Our target is a HEAT repeat domain-containing protein from Cyanophyceae.

Here is the target sequence: MSLGNLGDVRAKELLLQALESEETVMQQAAIAAIGEIRAVDAIDEILRFANSEDWLVRQRLAQALGNFNTEKSISALKFLAKDAQPQVREAALFSLNLIEQDN

And here is the starting nanobody, numbered sequentially along the chain: QVQLQESGGGLVQPGGSLRLSCAASGSISNFDSLGWYRQDPGKGRELVALIVDEDVAFYAGSVKGRFTISRDNAKNTVYLEMSSLKPEDTAVYYCNAGRLITRTRGIDFWGQGTQVTVSS

Predicted starting complex, target first:
Amino acid sequence: MSLGNLGDVRAKELLLQALESEETVMQQAAIAAIGEIRAVDAIDEILRFANSEDWLVRQRLAQALGNFNTEKSISALKFLAKDAQPQVREAALFSLNLIEQDN
Amino acid sequence: QVQLQESGGGLVQPGGSLRLSCAASGSISNFDSLGWYRQDPGKGRELVALIVDEDVAFYAGSVKGRFTISRDNAKNTVYLEMSSLKPEDTAVYYCNAGRLITRTRGIDFWGQGTQVTVSS
């Protein structure tokens, strides 16, 4: 096992703990990092943020979901593409486009 | 061009139930999203429930567990079953259908709305 694998396990535990924070900045950072490391097993944990009252959290979710090519991520992005906030809609549509181009 | 017509609104007591219907003038099977929004006077429209693709539903937190969205493609109709209604659910309810034209742009169609009033 490489040192990177040990760092990934500890980093994922910290990211999951950060999702439970009441501070939306921590939620945003955790969502973004989960997307960057492509932690597909964490998709269910971040999907609940599609209903966050903080549009920046919803935007980060839309961006992060673009790193996954699953039915759950695509459906959530279609939902976020209908968001009241234009920045969330733009991120969702961009992520949908990224997923389709990789296929 | 699709036209949407809502029906089923009205006055109901708290704890009661209503079924809203949205009839489309054409096929609903080609839309990427179908949904219900609501609006209080002086406020923006709030998403209540949305079907994405054929059958994936999302709900606002305030209505989850109480409202159910569904569709009948043969009748070109979208439904909102509302139960355990609260005074806070009082609003004009609008039907929406969305279609992505490009990967970065979509078109929305809206109904004219139906009033739901929850009052004792």
């Amino acid at each position: 096992m490489s040192l990177g694998n040990l760092g990934d396990v500890r980093a994922k535990e910290l990211l999951l703990q950060a999702l439970e924070s009441e501070e939306t900045v921590m939620q945003q950072a955790a969502i973004a990092a989960i997307g960057e490391i492509r932690a597909v097993d964490a998709i269910d944990e971040i999907l609940r943020f599609a209903n966050s009252e903080d549009w920046l959290v919803r935007q980060r979710l839309a961006q992060a979901l673009g790193n996954f090519n699953t039915e759950k991520s695509i459906s959530a992005l279609k939902f976020l593409a209908k968001d009241a906030q234009p920045q969330v809609r733009e991120a969702a549509l961009f992520s949908l486009n990224l997923i389709e181009q990789d296929n | 061009q699709v036209q949407l017509q809502e029906s089923g609104g009205g006055l109901v007591q708290p704890g009661g139930s209503l079924r809203l219907s949205c009839a489309a003038s054409g096929s609903i099977s080609n839309f990427d999203s179908l949904g219900w929004y609501r609006q209080d006077p002086g406020k923006g429209r709030e998403l209540v429930a949305l079907i994405v693709d054929e059958d994936v539903a999302f709900y606002a937190g305030s209505v989850k567990g109480r409202f159910t969205i569904s569709r009948d493609n043969a009748k070109n109709t979208v439904y909102l079953e509302m139960s355990s209604l609260k005074p806070e659910d009082t609003a004009v309810y609008y039907c929406n259908a969305g279609r992505l034209i490009t990967r970065t742009r979509g078109i929305d169609f809206w109904g004219q709305g139906t009033q739901v009033t929850v009052s004792s």

None of these binders has been made or tested, so every structure and binding effect is a prediction.

With D53Q and F58I, both in CDR2, the binder is predicted to bind the target far less tightly. In the starting design, D53 forms a salt bridge with target K78, and F58 lies against target S75, A76 and F79. Glutamine gives up the charge and isoleucine the ring. The mutant has no reliable bound model, and either loss could be responsible.

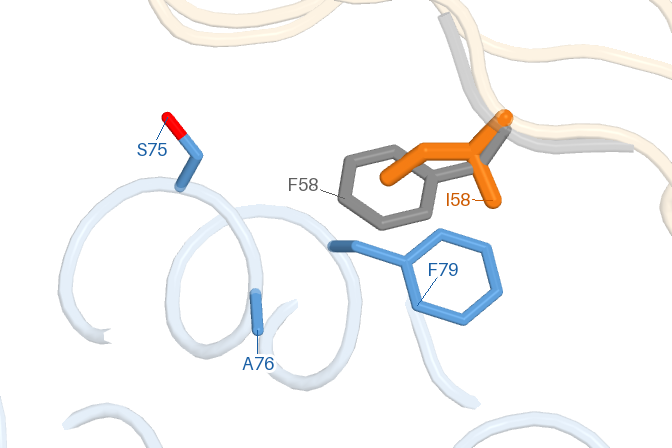
F58I, overlaid on the earlier pose near target S75, A76 and F79, with the old side chain gray, the new one orange and the target blue. The close-ups each come from a single predicted structure, whose polar contacts are dashed; the description keeps to bonds found in a majority of the models.

The next mutant carries D53S and F58Y, and its predicted binding is greatly diminished. Serine cannot form the salt bridge to target K78, while tyrosine keeps the ring but adds a hydroxyl that needs room and a partner. Again the placement is uncertain, so we stay with the starting design.

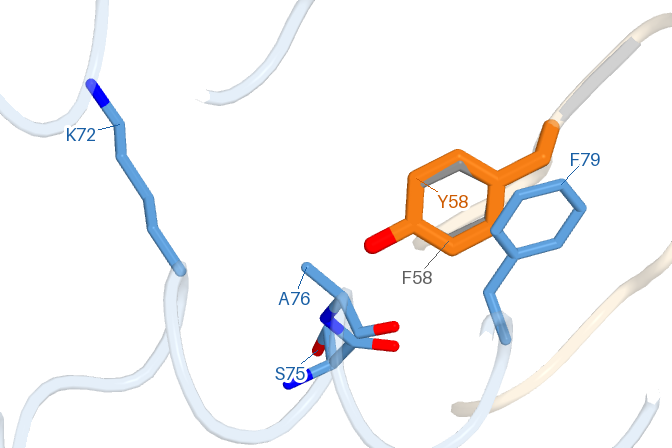
F58Y, overlaid on the earlier pose near target K72, S75, A76 and F79.

For this binder, G98D with T104R in CDR3 is predicted to help binding. Glycine only grazes target K82, whereas aspartate rests against it and forms a salt bridge. Position 104 just brushes target L93, before and after. The fuller contact with K82 is the likelier explanation, though the substitutions come together. We carry both forward as the current lead.

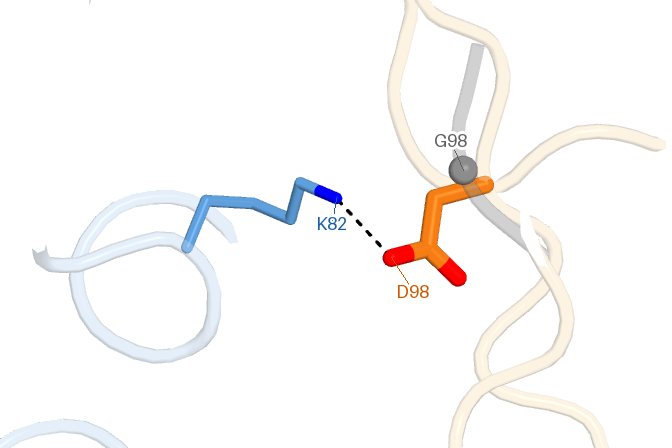
G98D beside target K82.

What happens to predicted binding with N96Y and R103H in CDR3 is that it goes down. R103 only skims target L93 and E100, while histidine packs on N97 and hydrogen-bonds to E100. But tyrosine trades N96's hydrogen bond to target K82 for simple packing, and the binder's D108 loses its salt bridge to that lysine. The losses around K82 may outweigh the histidine's new contacts.

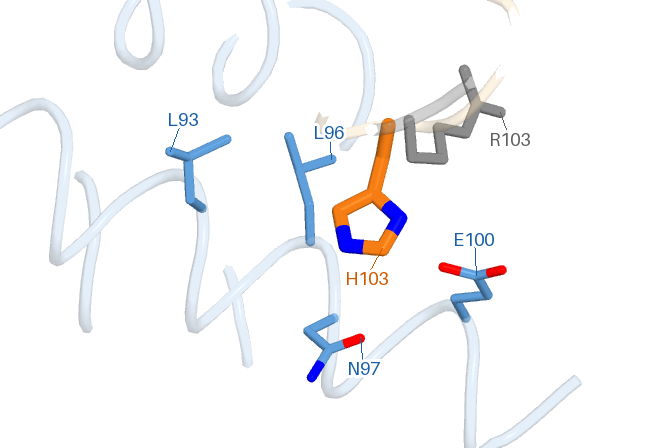
R103H near target L93, L96, N97 and E100, with the old binder overlaid on the new pose.

With L100F and D108E, also in CDR3, the binder is expected to bind about as tightly. Leucine grazes target A81, and phenylalanine finds no lasting contact. Glutamate preserves the salt bridge to target K82, although the binder's N96 loses its hydrogen bond there. Position 108 seems to tolerate a longer acid. We keep the current lead.

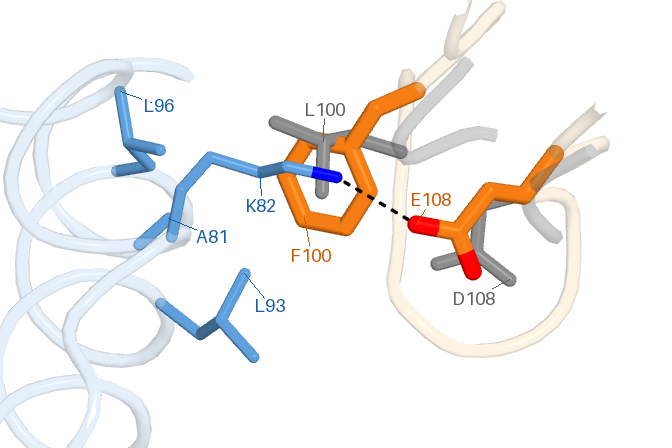
L100F and D108E near target A81, K82, L93 and L96.

Now take the CDR2 mutant V52T with F58P, whose computed binding is sharply diminished. V52 packs against target S75 and K78, and threonine is similar in shape but polar. Proline removes the ring lying on target S75, A76 and F79 and constrains the backbone. It is the more drastic substitution, but without a dependable pose that is only a suspicion.

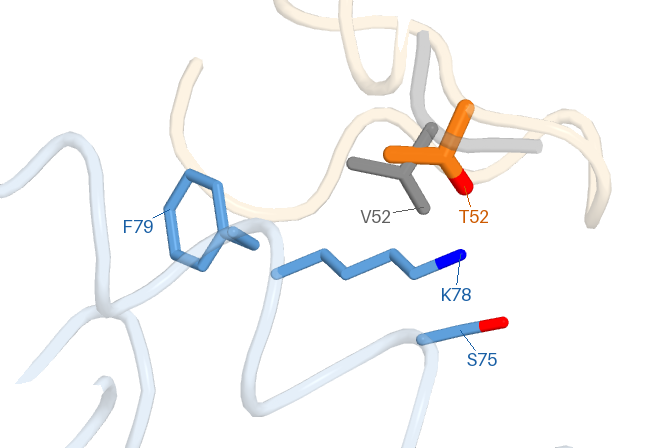
V52T, overlaid on the earlier pose near target S75, K78 and F79.

The combination of S33N in CDR1 and R103E is predicted to hinder binding severely. S33 only brushes target K82, and R103 target L93 and E100, so these light contacts explain little. An acid at 103 might be repelled by E100, but there is no trustworthy complex in which to check.

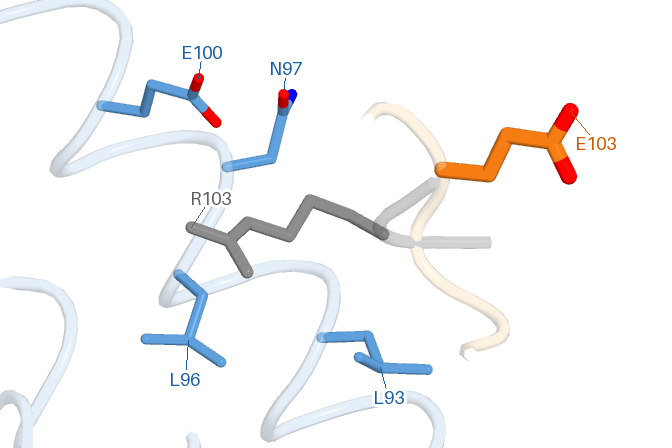
R103E, overlaid on the earlier pose near target L93, L96, N97 and E100.

What happens with L50P and Y59F in CDR2 is that predicted binding plunges. L50 sits against target F79 and K82, while Y59 hardly reaches target N51. The mutant cannot be placed with confidence. Proline may both shrink a hydrophobic contact and distort the strand, whereas Y59F removes only a hydroxyl.

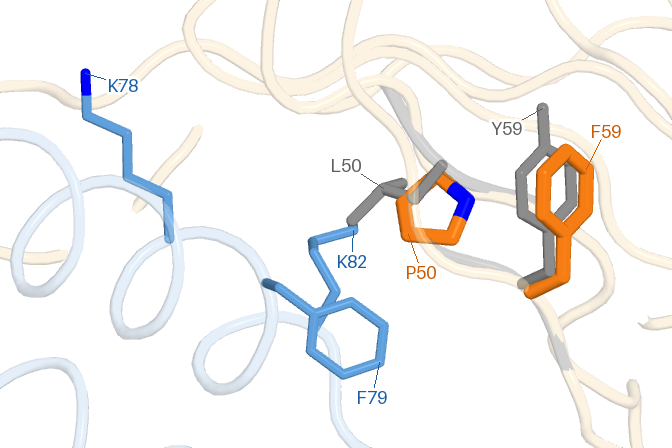
L50P and Y59F, overlaid on the earlier pose near target K78, F79 and K82.

With V52A and N96Y, the binder is predicted to bind much less tightly. Alanine trims the side chain that meets target S75 and K78, and tyrosine again replaces the asparagine bonded to target K82. No convincing pose emerges, and both sites could contribute.

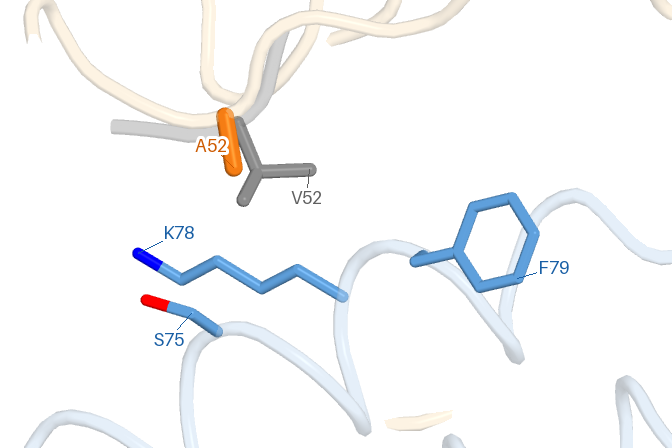
V52A, overlaid on the earlier pose near target S75, K78 and F79.

In the mutant with L50I and Y59R, modelled binding is diminished. Isoleucine packs on target F79 and K82 as leucine does, and arginine, like tyrosine, only grazes target N51. The contacts do not account for this decline.

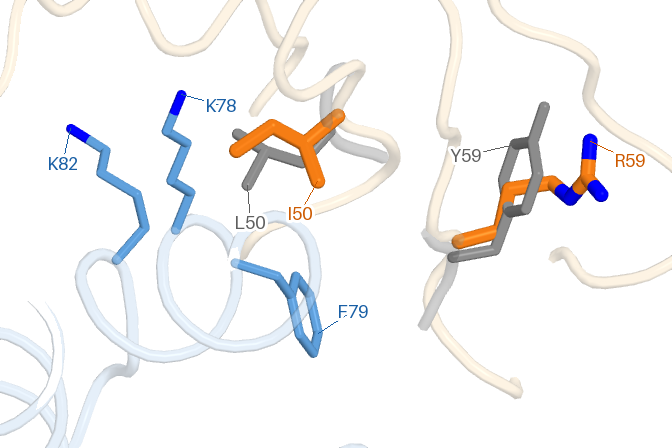
L50I and Y59R near target K78, F79 and K82.

For this binder, F58I with D98A is expected to hinder binding greatly. We remove the ring against target S75, A76 and F79, along with the side chain that packs and pairs with target K82. With no reliable pose, we cannot divide the cost between them.

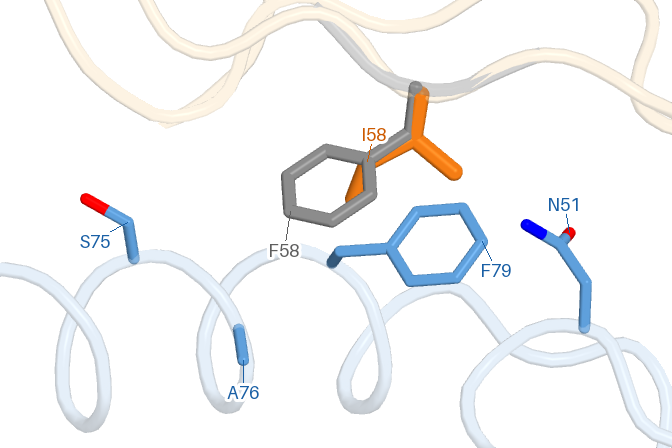
F58I, overlaid on the earlier pose near target N51, S75, A76 and F79.

When we introduce V52Y and R103Q, predicted binding goes down steeply. Tyrosine may be too bulky for valine's place against target S75 and K78, while glutamine removes a charge that sits loosely near target L93 and E100. The bound arrangement is again uncertain.

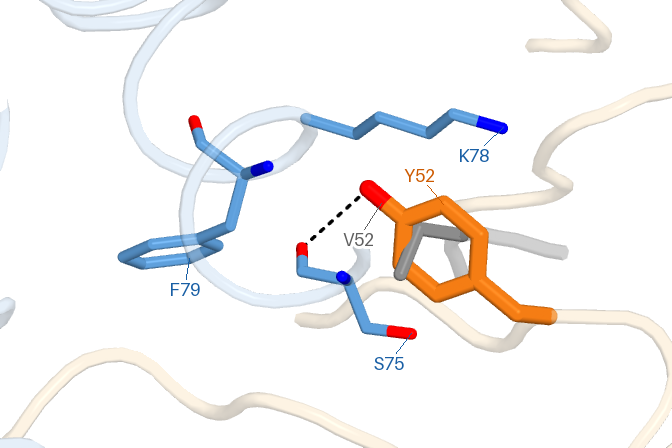
V52Y near target S75, K78 and F79.

With D98F and L100I, the binder is predicted to bind more tightly. Phenylalanine gives up the salt bridge to target K82 but still packs against it. Lysine has a long hydrocarbon stem, so the benefit at 98 may come from covering it, with or without a charge. Position 100 goes from grazing target A81 to packing on L93, a good hydrophobic match. Although the binder's D53 stops packing on target K78, this pair gives us the current lead.

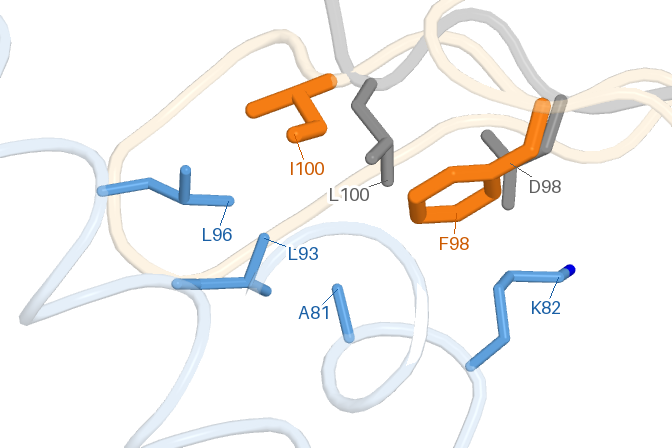
D98F and L100I near target A81, K82, L93 and L96.

Next comes the mutant V52T with R103F, and its predicted binding is enhanced. Threonine keeps valine's packing on target S75 and K78 and adds a hydrogen bond to S75. R103 only brushes target N97 at this stage, whereas phenylalanine packs on F94 and N97, with a backbone-to-backbone hydrogen bond to F94.

Nearby, the binder's E54 settles against target E71 and K78 and hydrogen-bonds to S75, as D53 lets go of that serine. Either substitution could drive the gain, and both join the current lead. Notice that V52T also appeared with F58P, which now points more firmly to the proline as the trouble there.

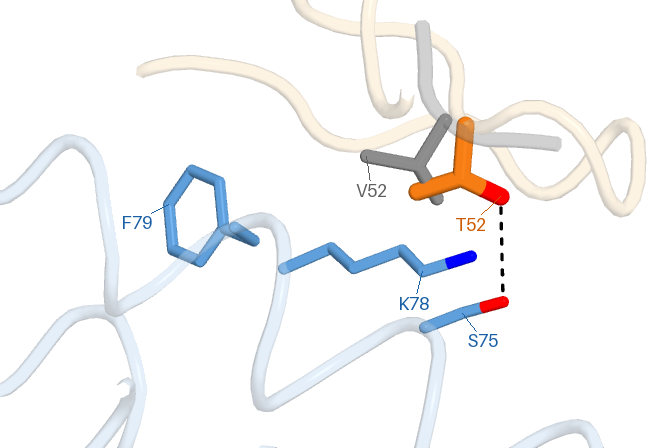
V52T near target S75, K78 and F79.

For this binder, F58Y with D108Q is predicted to hinder binding markedly. Tyrosine still packs on target F79, but its packing on S75 and A76 gives way to hydrogen bonds with their backbone and the S75 side chain. The binder's E54 now just rests against S75, losing its hydrogen bond. Glutamine reduces the salt bridge with target K82 to a neutral hydrogen bond. The new bonds apparently do not repay the lost packing and charge.

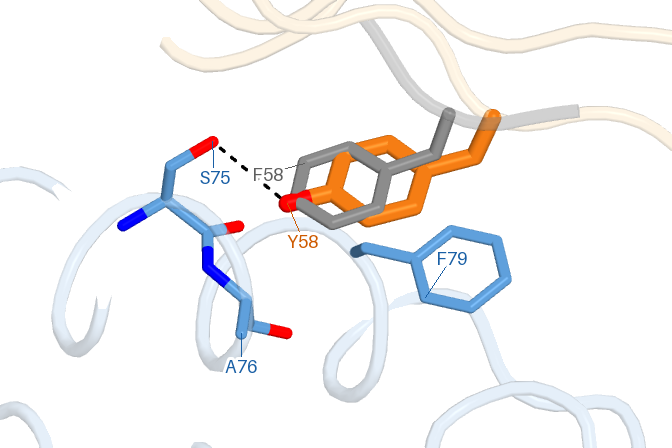
F58Y near target S75, A76 and F79.

What happens to computed binding with T52H and F103V is that it drops a long way. Histidine puts a ring where threonine fits against target S75 and K78, and valine offers less surface to target F94 and N97. No dependable complex results, so crowding and lost packing both remain possible causes.

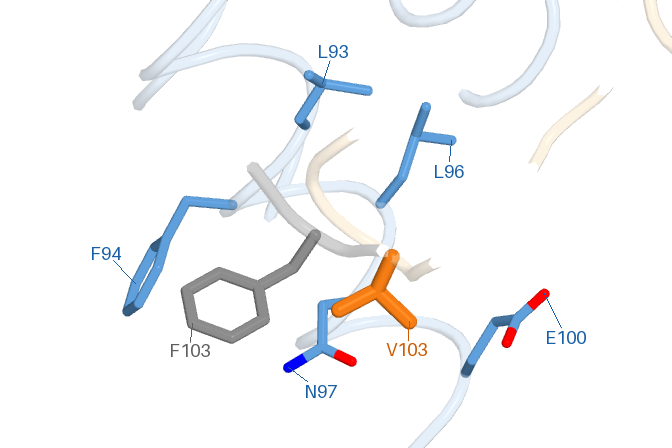
F103V, overlaid on the earlier pose near target L93, F94, L96, N97 and E100.

The best design overall is therefore the current lead, carrying V52T, G98F, L100I, R103F and T104R. It has a confidently modelled interface and is predicted to bind far better than the starting nanobody.

Here is its sequence: QVQLQESGGGLVQPGGSLRLSCAASGSISNFDSLGWYRQDPGKGRELVALITDEDVAFYAGSVKGRFTISRDNAKNTVYLEMSSLKPEDTAVYYCNAFRIITFRRGIDFWGQGTQVTVSS

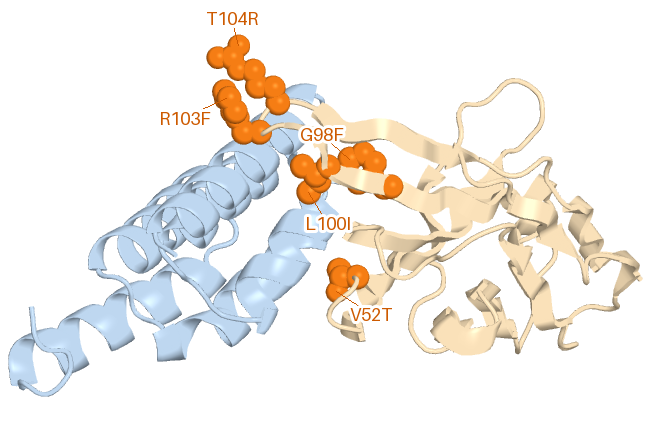
The final complex, with the target pale blue, the binder pale orange and the side chains that differ from the start as orange spheres.

So what does this target want? The predictions favor hydrophobic cover for its helical surface around F79, supplied by the binder's L47, L50 and F58. Every mutant replacing F58 fares far worse, though each carries a second substitution. At binder position 52, they favor a small branched side chain, with threonine also able to bond to target S75.

They also favor acidic and polar partners for the target's lysines. Target K78 pairs with the binder's D32, D53 and E54. Target K82 takes a hydrogen bond from N96 and a salt bridge from an acid at 108, while Y37, L50 and F98 pack against it. Further along CDR3, the models prefer isoleucine at 100 against target L93 and phenylalanine at 103 against target F94 and N97.

The choices to avoid, as far as paired substitutions can tell us, are proline at binder positions 50 and 58, alanine or a ring at 52, tyrosine at 96, an acid at 103, and losing the charge at 53 or 108.